The binder covered a largely helical surface on a DNA-binding response regulator from Runella. A strip of methionine, isoleucine and leucine side chains ran along one target helix, bordered by charged residues and by neighboring loops.

Target sequence: MIRVLLVDDHQMILESLKLLFRRIPEVKIVATIDNSKNVLTFLANDPVDLVVLDFNMPHLSGVDLTLQIRQHHPTIRILMLTMVEEAIHIREAIKAGVHGYILKKADKEELERAVQQVMGGKRYFSPAIVDELSAHPGEDLNNAQPATIQNLTEREIEVLKLIALEFSSPEIAEKLYISLSTVETHRRNLFHKLNVKSAIGLTKYALRHGLVE

The starting design was a helical minibinder of 70 residues: NEDTWEVFKIFRIMLEAISQVKDKERKIKLIKQVMRFLEKLKEENKDDEEIREILQEFLEILEKAEKKLQ

Predicted complex (target, then binder):
């Protein structure tokens, strides 16, 4: 019996997912959570095998939540179930460490396969996701600077703005309601994606592109 | 069966549309429109007990959401 936690900021979607997962063999929905900030507290007190989460959630996104779960609960498997289909966002989720990424329009057989493969120690990505990644293999490469800002996630842009305003990593963590380690992950990704080596380089980038005044 | 999964797909698309509406009165209006559609679909599939049960569960989700908004 696979113990599943469902996370999505819309209560109606959570209720529909419960109906859907009830039709999947060997799955038990142990809870639904509509505020992603409450997930880590729940995981600390309740056994969970699989977290199914959405990409776009207010305050703590699916990517940020994935990073936190991976840090504090490395044995828990993570399946992203979402409407987000863009290659840059899919790659962000993969880098954060999701074990699967499927679209909300997936049928029963695909969802069941994803759960079984992820719980069996494999990774699962919908064929449409694989096709999207194959069609845009170089979009994340910083070979053409005009596309670099578009390769940043919204959270990365928020972190970049705060770095440019000289907030420390602990201050950024407090302001964005995320862990210090999550902030450091975003900082590392910014250095890599923008091909800069220092906070000064990040500040210069933000000023040049009008992200801060 | 495959028909039940098509009903789930349609409902999930409708839920995403509802969730995107920020105006409370417009959201209630859209919920009511979707509920009318599901009632009609339930009548059109009256001979399929599984589909009728699923559609009834969807209607209950929407009724609960409408009540909470009011």
């Amino acid at each position: 019996m696979i113990r599943v936690l469902l996370v999505d900021d819309h209560q109606m979607i959570l209720e529909s997912l419960k109906l859907l997962f009830r039709r999947i063999p060997e799955v038990k929905i142990v809870a639904t959570i509509d505020n992603s900030k409450n997930v880590l507290t729940f995981l600390a007190n309740d056994p969970v095998d699989l977290v199914v989460l959405d990409f776009n959630m207010p305050h703590l996104s699916g990517v940020d939540l994935t990073l936190q779960i991976r840090q504090h609960h490395p044995t828990i498997r993570i399946l992203m179930l979402t409407m987000v289909e863009e290659a840059i966002h899919i790659r962000e989720a993969i880098k954060a460490g999701v074990h699967g990424y499927i679209l909300k329009k997936a049928d029963k057989e695909e969802l069941e396969r994803a759960v079984q493969q992820v719980m069996g120690g494999k990774r699962y990505f919908s064929p449409a996701i694989v096709d999207e990644l194959s069609a845009h293999p170089g979009e994340d490469l910083n070979n053409a600077q005009p596309a670099t800002i578009q390769n940043l996630t919204e959270r990365e842009i928020e972190v970049l703005k705060l770095i440019a305003l000289e907030f420390s990593s602990p201050e950024i963590a407090e302001k964005l309601y995320i862990s210090l380690s999550t902030v450091e992950t975003h900082r590392r990704n910014l250095f890599h994606k923008l091909n800069v080596k220092s906070a000064i380089g990040l500040t210069k980038y933000a000023l040049r592109h009008g992200l801060v005044e | 069966n495959e028909d039940t999964w098509e009903v789930f797909k349609i409902f999930r698309i409708m839920l995403e549309a509802i969730s995107q509406v920020k105006d409370k009165e417009r959201k209630i209006k859209l919920i009511k429109q979707v509920m009318r559609f599901l009632e009609k679909l339930k009548e059109e599939n009256k001979d399929d007990e599984e589909i009728r049960e699923i559609l009834q569960e969807f209607l209950e989700i929407l009724e609960k959401a409408e009540k909470k908004l009011q």

All structures here were predicted, and every outcome reflects a computed assessment of the interface, not a measurement.

The binder's first helix lay along the strip, with W5 and F8 near target L20, and L15 against target M12 and I13. Its third helix added I61 and A65 beside M12, while binder E50, E57 and K64 formed salt bridges with target R23, R22 and E15, respectively. This design served as the initial running best.

The first step, L15Y/K64N, came out behind in the prediction. Binder L15 had rested against target M12 and I13, and K64 had paired with target E15. The variant could not be placed reliably, so its contacts were unknown. A bulky tyrosine may have crowded the strip, and neutral asparagine could not preserve a salt bridge.

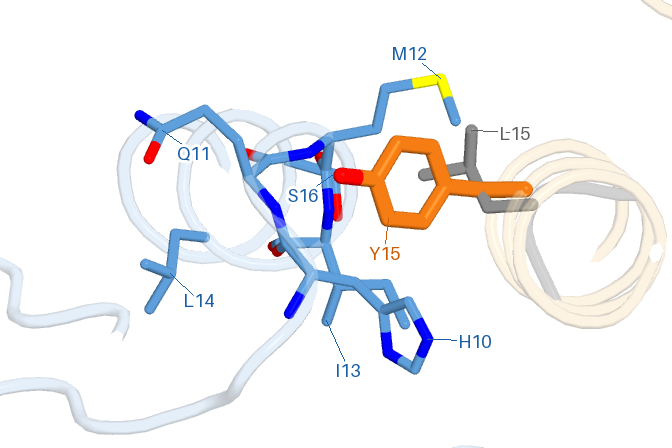
L15Y is overlaid on the earlier pose near target M12 and I13, with the old side chain gray, the new one orange and target residues blue. Each close-up shows one of several predicted models, with close polar atoms joined by dashes; the text counts only contacts that most of the models share.

I61K/K64L also fell behind the starting design. In the third helix, I61 had covered target M12 and E15, next to the K64 salt bridge. No dependable binding arrangement emerged. Putting a charge on a hydrophobic contact while removing one from an ion pair plausibly mismatched both sites.

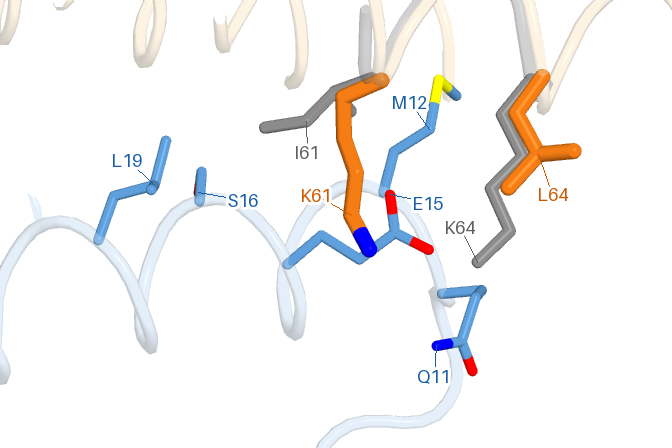
I61K/K64L is overlaid on the earlier pose beside target M12, E15 and L19.

Next came E50D/L62I, which trailed in the prediction. Binder E50 had paired with target R23, whereas L62 only grazed target M12. The variant's placement was uncertain. Aspartate keeps the charge but has less reach, and isoleucine suits a helix less well than leucine, so either mutation could have mattered.

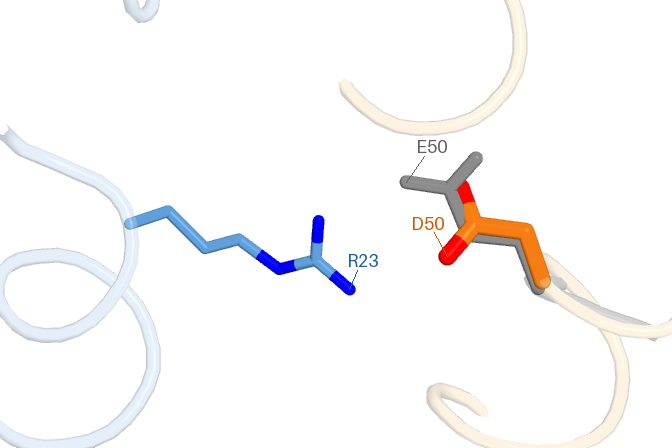
E50D is overlaid on the earlier pose near target R23.

With F8M/K9Y/I61H, the design again came out behind. Binder F8 had sat against target L19, L20 and R23, K9 had brushed target K105 and D107, and I61 had lain over M12 and E15. The prediction settled on no reliable complex. Losing a broad aromatic face and making position 61 more polar may both have weakened hydrophobic contact.

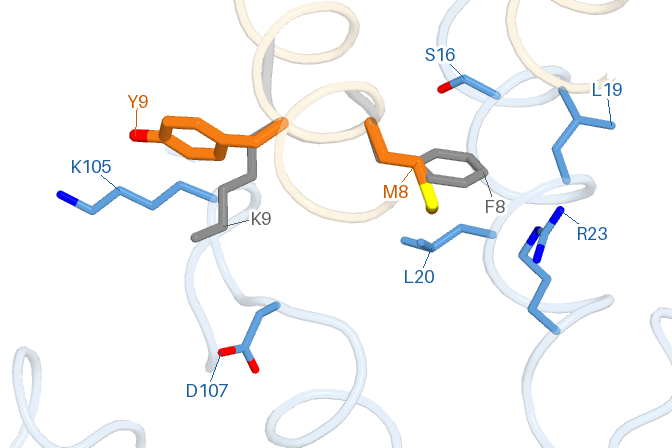
F8M/K9Y is overlaid on the earlier pose near target L19, L20, R23, K105 and D107.

R12K/K64R finished behind as well. Binder R12 had donated a hydrogen bond to the backbone of target K104, and K64 had paired with E15. Both charges were conserved, yet the binder's position became uncertain, leaving no trustworthy contacts to explain the result.

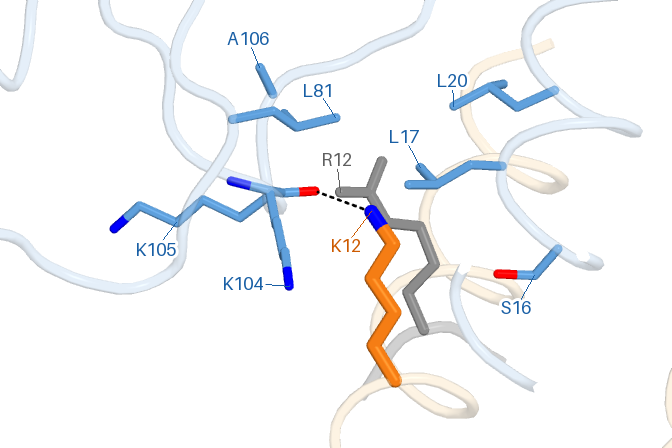
R12K is shown near target L17, K104 and A106.

T4V came out ahead in the prediction and became the running best. Threonine at this first-helix position had made no consistent target contact, and valine only skimmed target R23, while binder W5 lost its contact with D107. Replacing a hydroxyl with a methyl may have suited the hydrocarbon stem of the arginine, but so light a contact explained little.

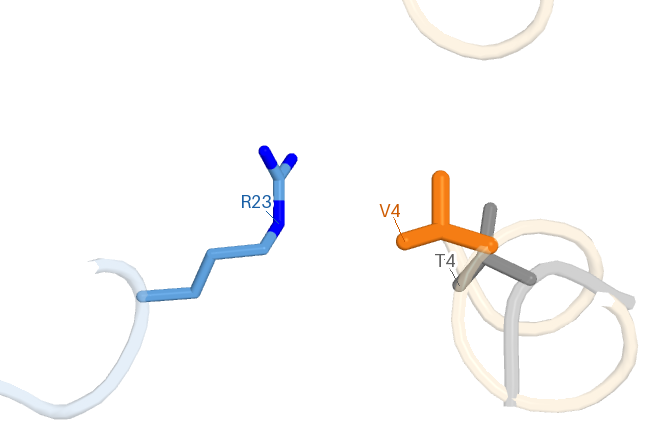
T4V is shown beside target R23.

Made on that design, E57R/I61E fell far behind. Binder E57 had touched target L19 and paired with R22, while I61 had contacted M12, E15 and L19. The variant had no convincing placement. In the old arrangement, arginine would face target R22 and glutamate would face target E15, so charge repulsion was a likely contributor.

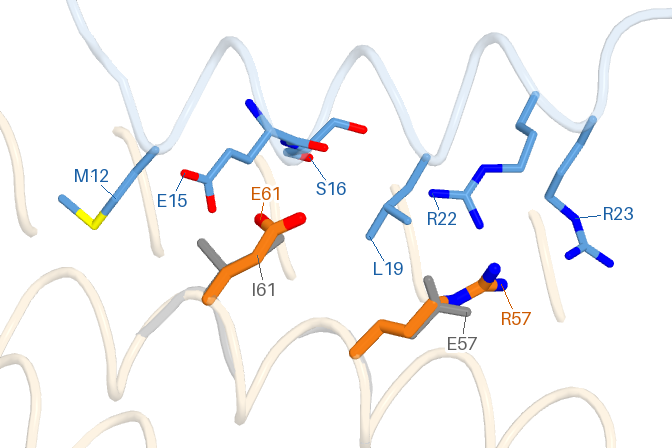
E57R/I61E is overlaid on the earlier pose near target M12, E15, L19 and R22.

The prediction put R12L/S19K ahead, and both mutations were carried forward. Binder R12 had hydrogen-bonded to the backbone of target K104 and A106, whereas leucine made a hydrophobic contact with target L17. Binder K19 kept serine's contact with target H10 and added salt bridges to D9 and D54. The binder also shifted, so that its W5 left R23 and met D107 and L111, and its E16 approached the like-charged target D8. Either mutation, or the shift, could have supplied the gain.

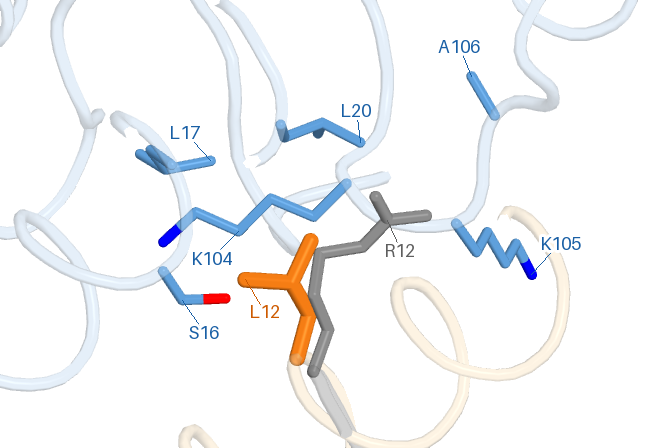
R12L is shown among target L17, L20, K104 and A106.

F11T/L15A/I61V landed far behind the new running best. Binder T11 formed a hydrogen bond to target S16, where phenylalanine had rested. A15 still touched target M12 and I13, and V61 still touched M12 and E15. Despite some new contacts elsewhere, binder E57 and F58 lost target L19, and K9 lost K105. Every substitution reduced side-chain size, which probably left the strip less well covered.

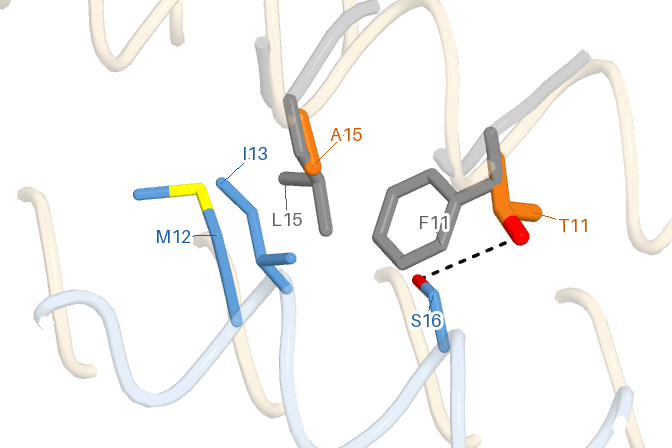
F11T/L15A is shown near target M12, I13 and S16, with the old binder overlaid on the new pose.

On its own, L15V came out behind. Valine contacted target M12 and I13 just as leucine had, but the binder changed position. Its shorter reach and branching near the backbone may have spoiled the fit. Together with the tyrosine and alanine variants, this suggested that leucine's size and shape suited the site.

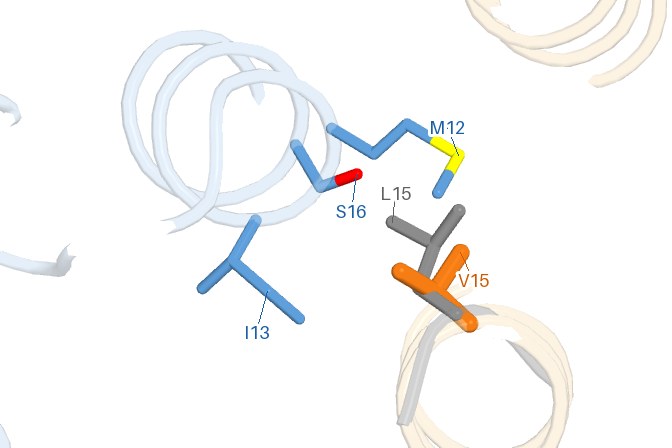
L15V is shown beside target M12, I13 and S16.

F8W/I61V/K64T dropped far behind in the prediction. Binder F8 had lain against target L19, L20 and R23, and I61 against M12 and E15, while K64 by then hardly reached E15. No reliable complex was obtained. Tryptophan may have been too large for its site, although the accompanying mutations prevented a firm assignment.

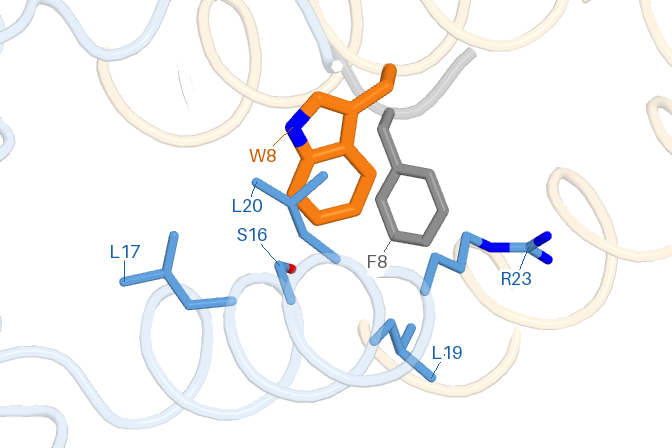
F8W is shown near target L19, L20 and R23.

K19V/I54T moved ahead and became the running best. Binder V19 kept the contact with target H10 but gave up the salt bridges to D9 and D54. In the third helix, T54 hydrogen-bonded to target R23, replacing isoleucine's nonpolar contact, and elsewhere binder W5 lost D107. The lysine's salt bridges were thus dispensable in this combination, perhaps because the cost of stripping water from charged groups offset their attraction.

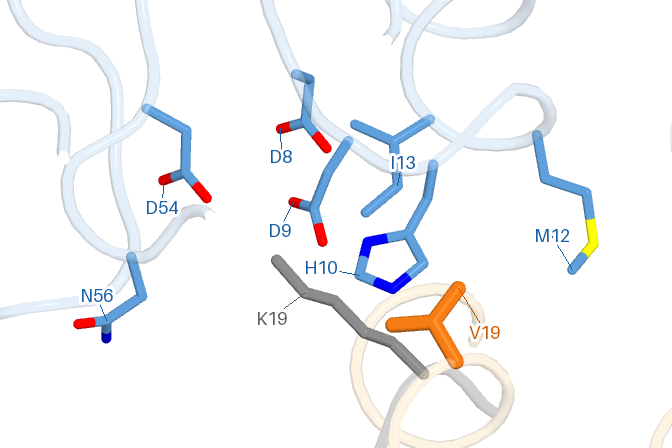
K19V is shown near target D9, H10, I13 and D54.

W5Y/K9R/F58A came out ahead of that design, and all its mutations were kept. Binder Y5 retained tryptophan's contacts with target L20, K108 and L111 and also reached R23, I24 and D107. Binder R9 stayed against target K105 and added a hydrogen bond to its backbone. A58 gave up phenylalanine's contact with target L19, and T54 lost its hydrogen bond. Meanwhile, binder L12 gained target I13 and K104, and binder I13 gained target M83. The first helix may have seated more closely, though no single mutation could be credited.

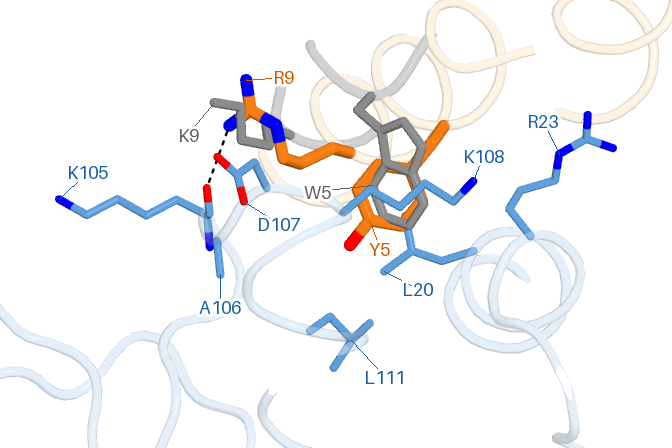
W5Y/K9R is shown near target L20, R23, K105, D107, K108 and L111.

The step Y5L/L62Y ended far behind. It removed the ring of binder Y5 from its site among target L20, I24, K108 and L111, and enlarged L62, which had scarcely met target M12. The variant could not be positioned with confidence. Leucine may have underfilled a site that had accepted both tryptophan and tyrosine, or the new tyrosine may have disturbed the binder's own fold.

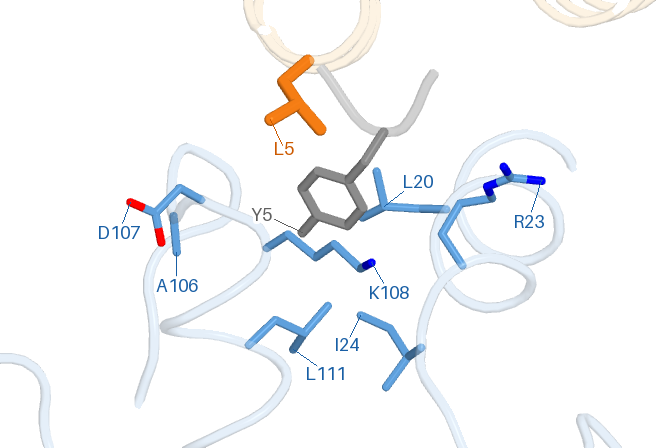
Y5L is overlaid on the earlier pose among target L20, R23, I24, K108 and L111.

F11L alone left the design behind in the prediction. Phenylalanine had rested on target S16, which leucine only brushed. New contacts from binder V19 to target M12 and from I61 to L19 did not compensate. As the threonine variant had also hinted, covering this small target residue seemed to require a large side chain.

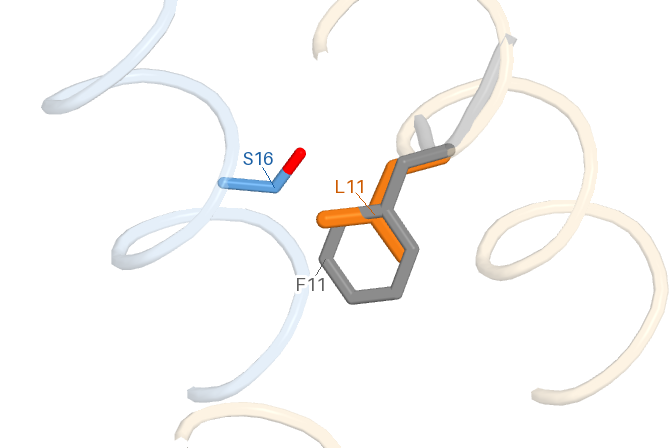
F11L is shown beside target S16.

For L12M/E16D, the prediction fell far behind the running best. Methionine kept leucine's contacts with target I13, L17 and K104. Binder D16, however, touched only target M83, losing glutamate's contact with target I13 and its salt bridge with K104. The binder shifted, and its Y5 lost target R23, I24 and L111. Aspartate's shorter reach was a plausible cause, though methionine may also have altered the fit.

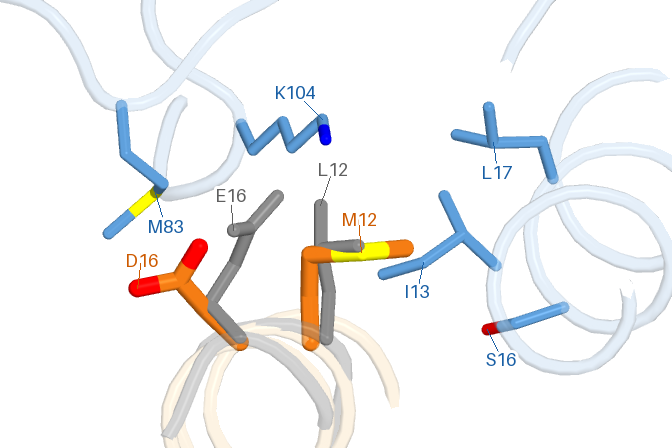
L12M/E16D is shown near target I13, L17, M83 and K104, with the old binder overlaid on the new pose.

N1E/V4E/A65L came out far behind. Binder E1, like asparagine, only grazed target R23, while E4 replaced valine's contact with a salt bridge to it. Binder E50 lost its own bridge to R23, so one ion pair was merely exchanged for another. L65 touched target M12 as alanine had, but binder I18 lost that contact, suggesting that the larger residue crowded the site.

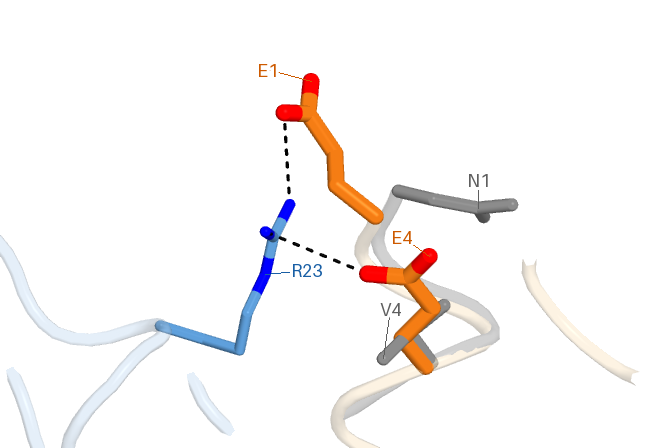
N1E/V4E is shown near target R23, with the old binder overlaid on the new pose.

The best design overall was the one produced by W5Y/K9R/F58A: NEDVYEVFRIFLIMLEAIVQVKDKERKIKLIKQVMRFLEKLKEENKDDEEIRETLQEALEILEKAEKKLQ

It carried T4V/W5Y/K9R/R12L/S19V/I54T/F58A relative to the start. It came out far ahead of the starting design in the prediction, and its interface was modelled with confidence.

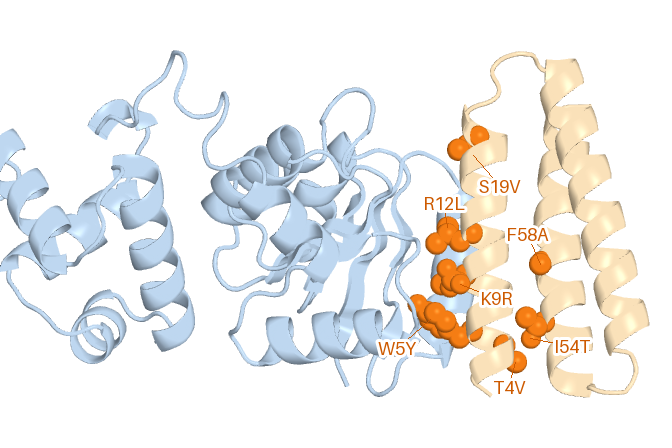
The whole final complex is shown with the target pale blue, the binder pale orange and the side chains that differ from the start as orange spheres.

For this target, the predictions favored a first helix that covered the hydrophobic strip with well-fitted side chains. That meant an aromatic residue at binder position 5 among target L20, I24 and L111, phenylalanine at 8 against L19 and L20, and phenylalanine at 11 over S16. It also meant leucines at binder 12 and 15, against target L17 and M12 respectively, with valines at 4 and 19 near R23 and H10. On the third helix, the favored design kept I61 and a small A65 beside target M12. Single mutations supported V4, F11 and L15 directly, while the other preferences rested on combined changes.

Around that strip, the predictions favored long polar side chains: binder R9 reaching the backbone of target K105, E16 pairing with K104, and E50, E57 and K64 pairing with R23, R22 and E15. They disfavored combinations that shortened those glutamates, put a charge at binder position 61 or placed like charges face to face. Shrinking binder F11 or L15 was also best avoided, and a new salt bridge or hydrogen bond did not by itself ensure stronger predicted binding.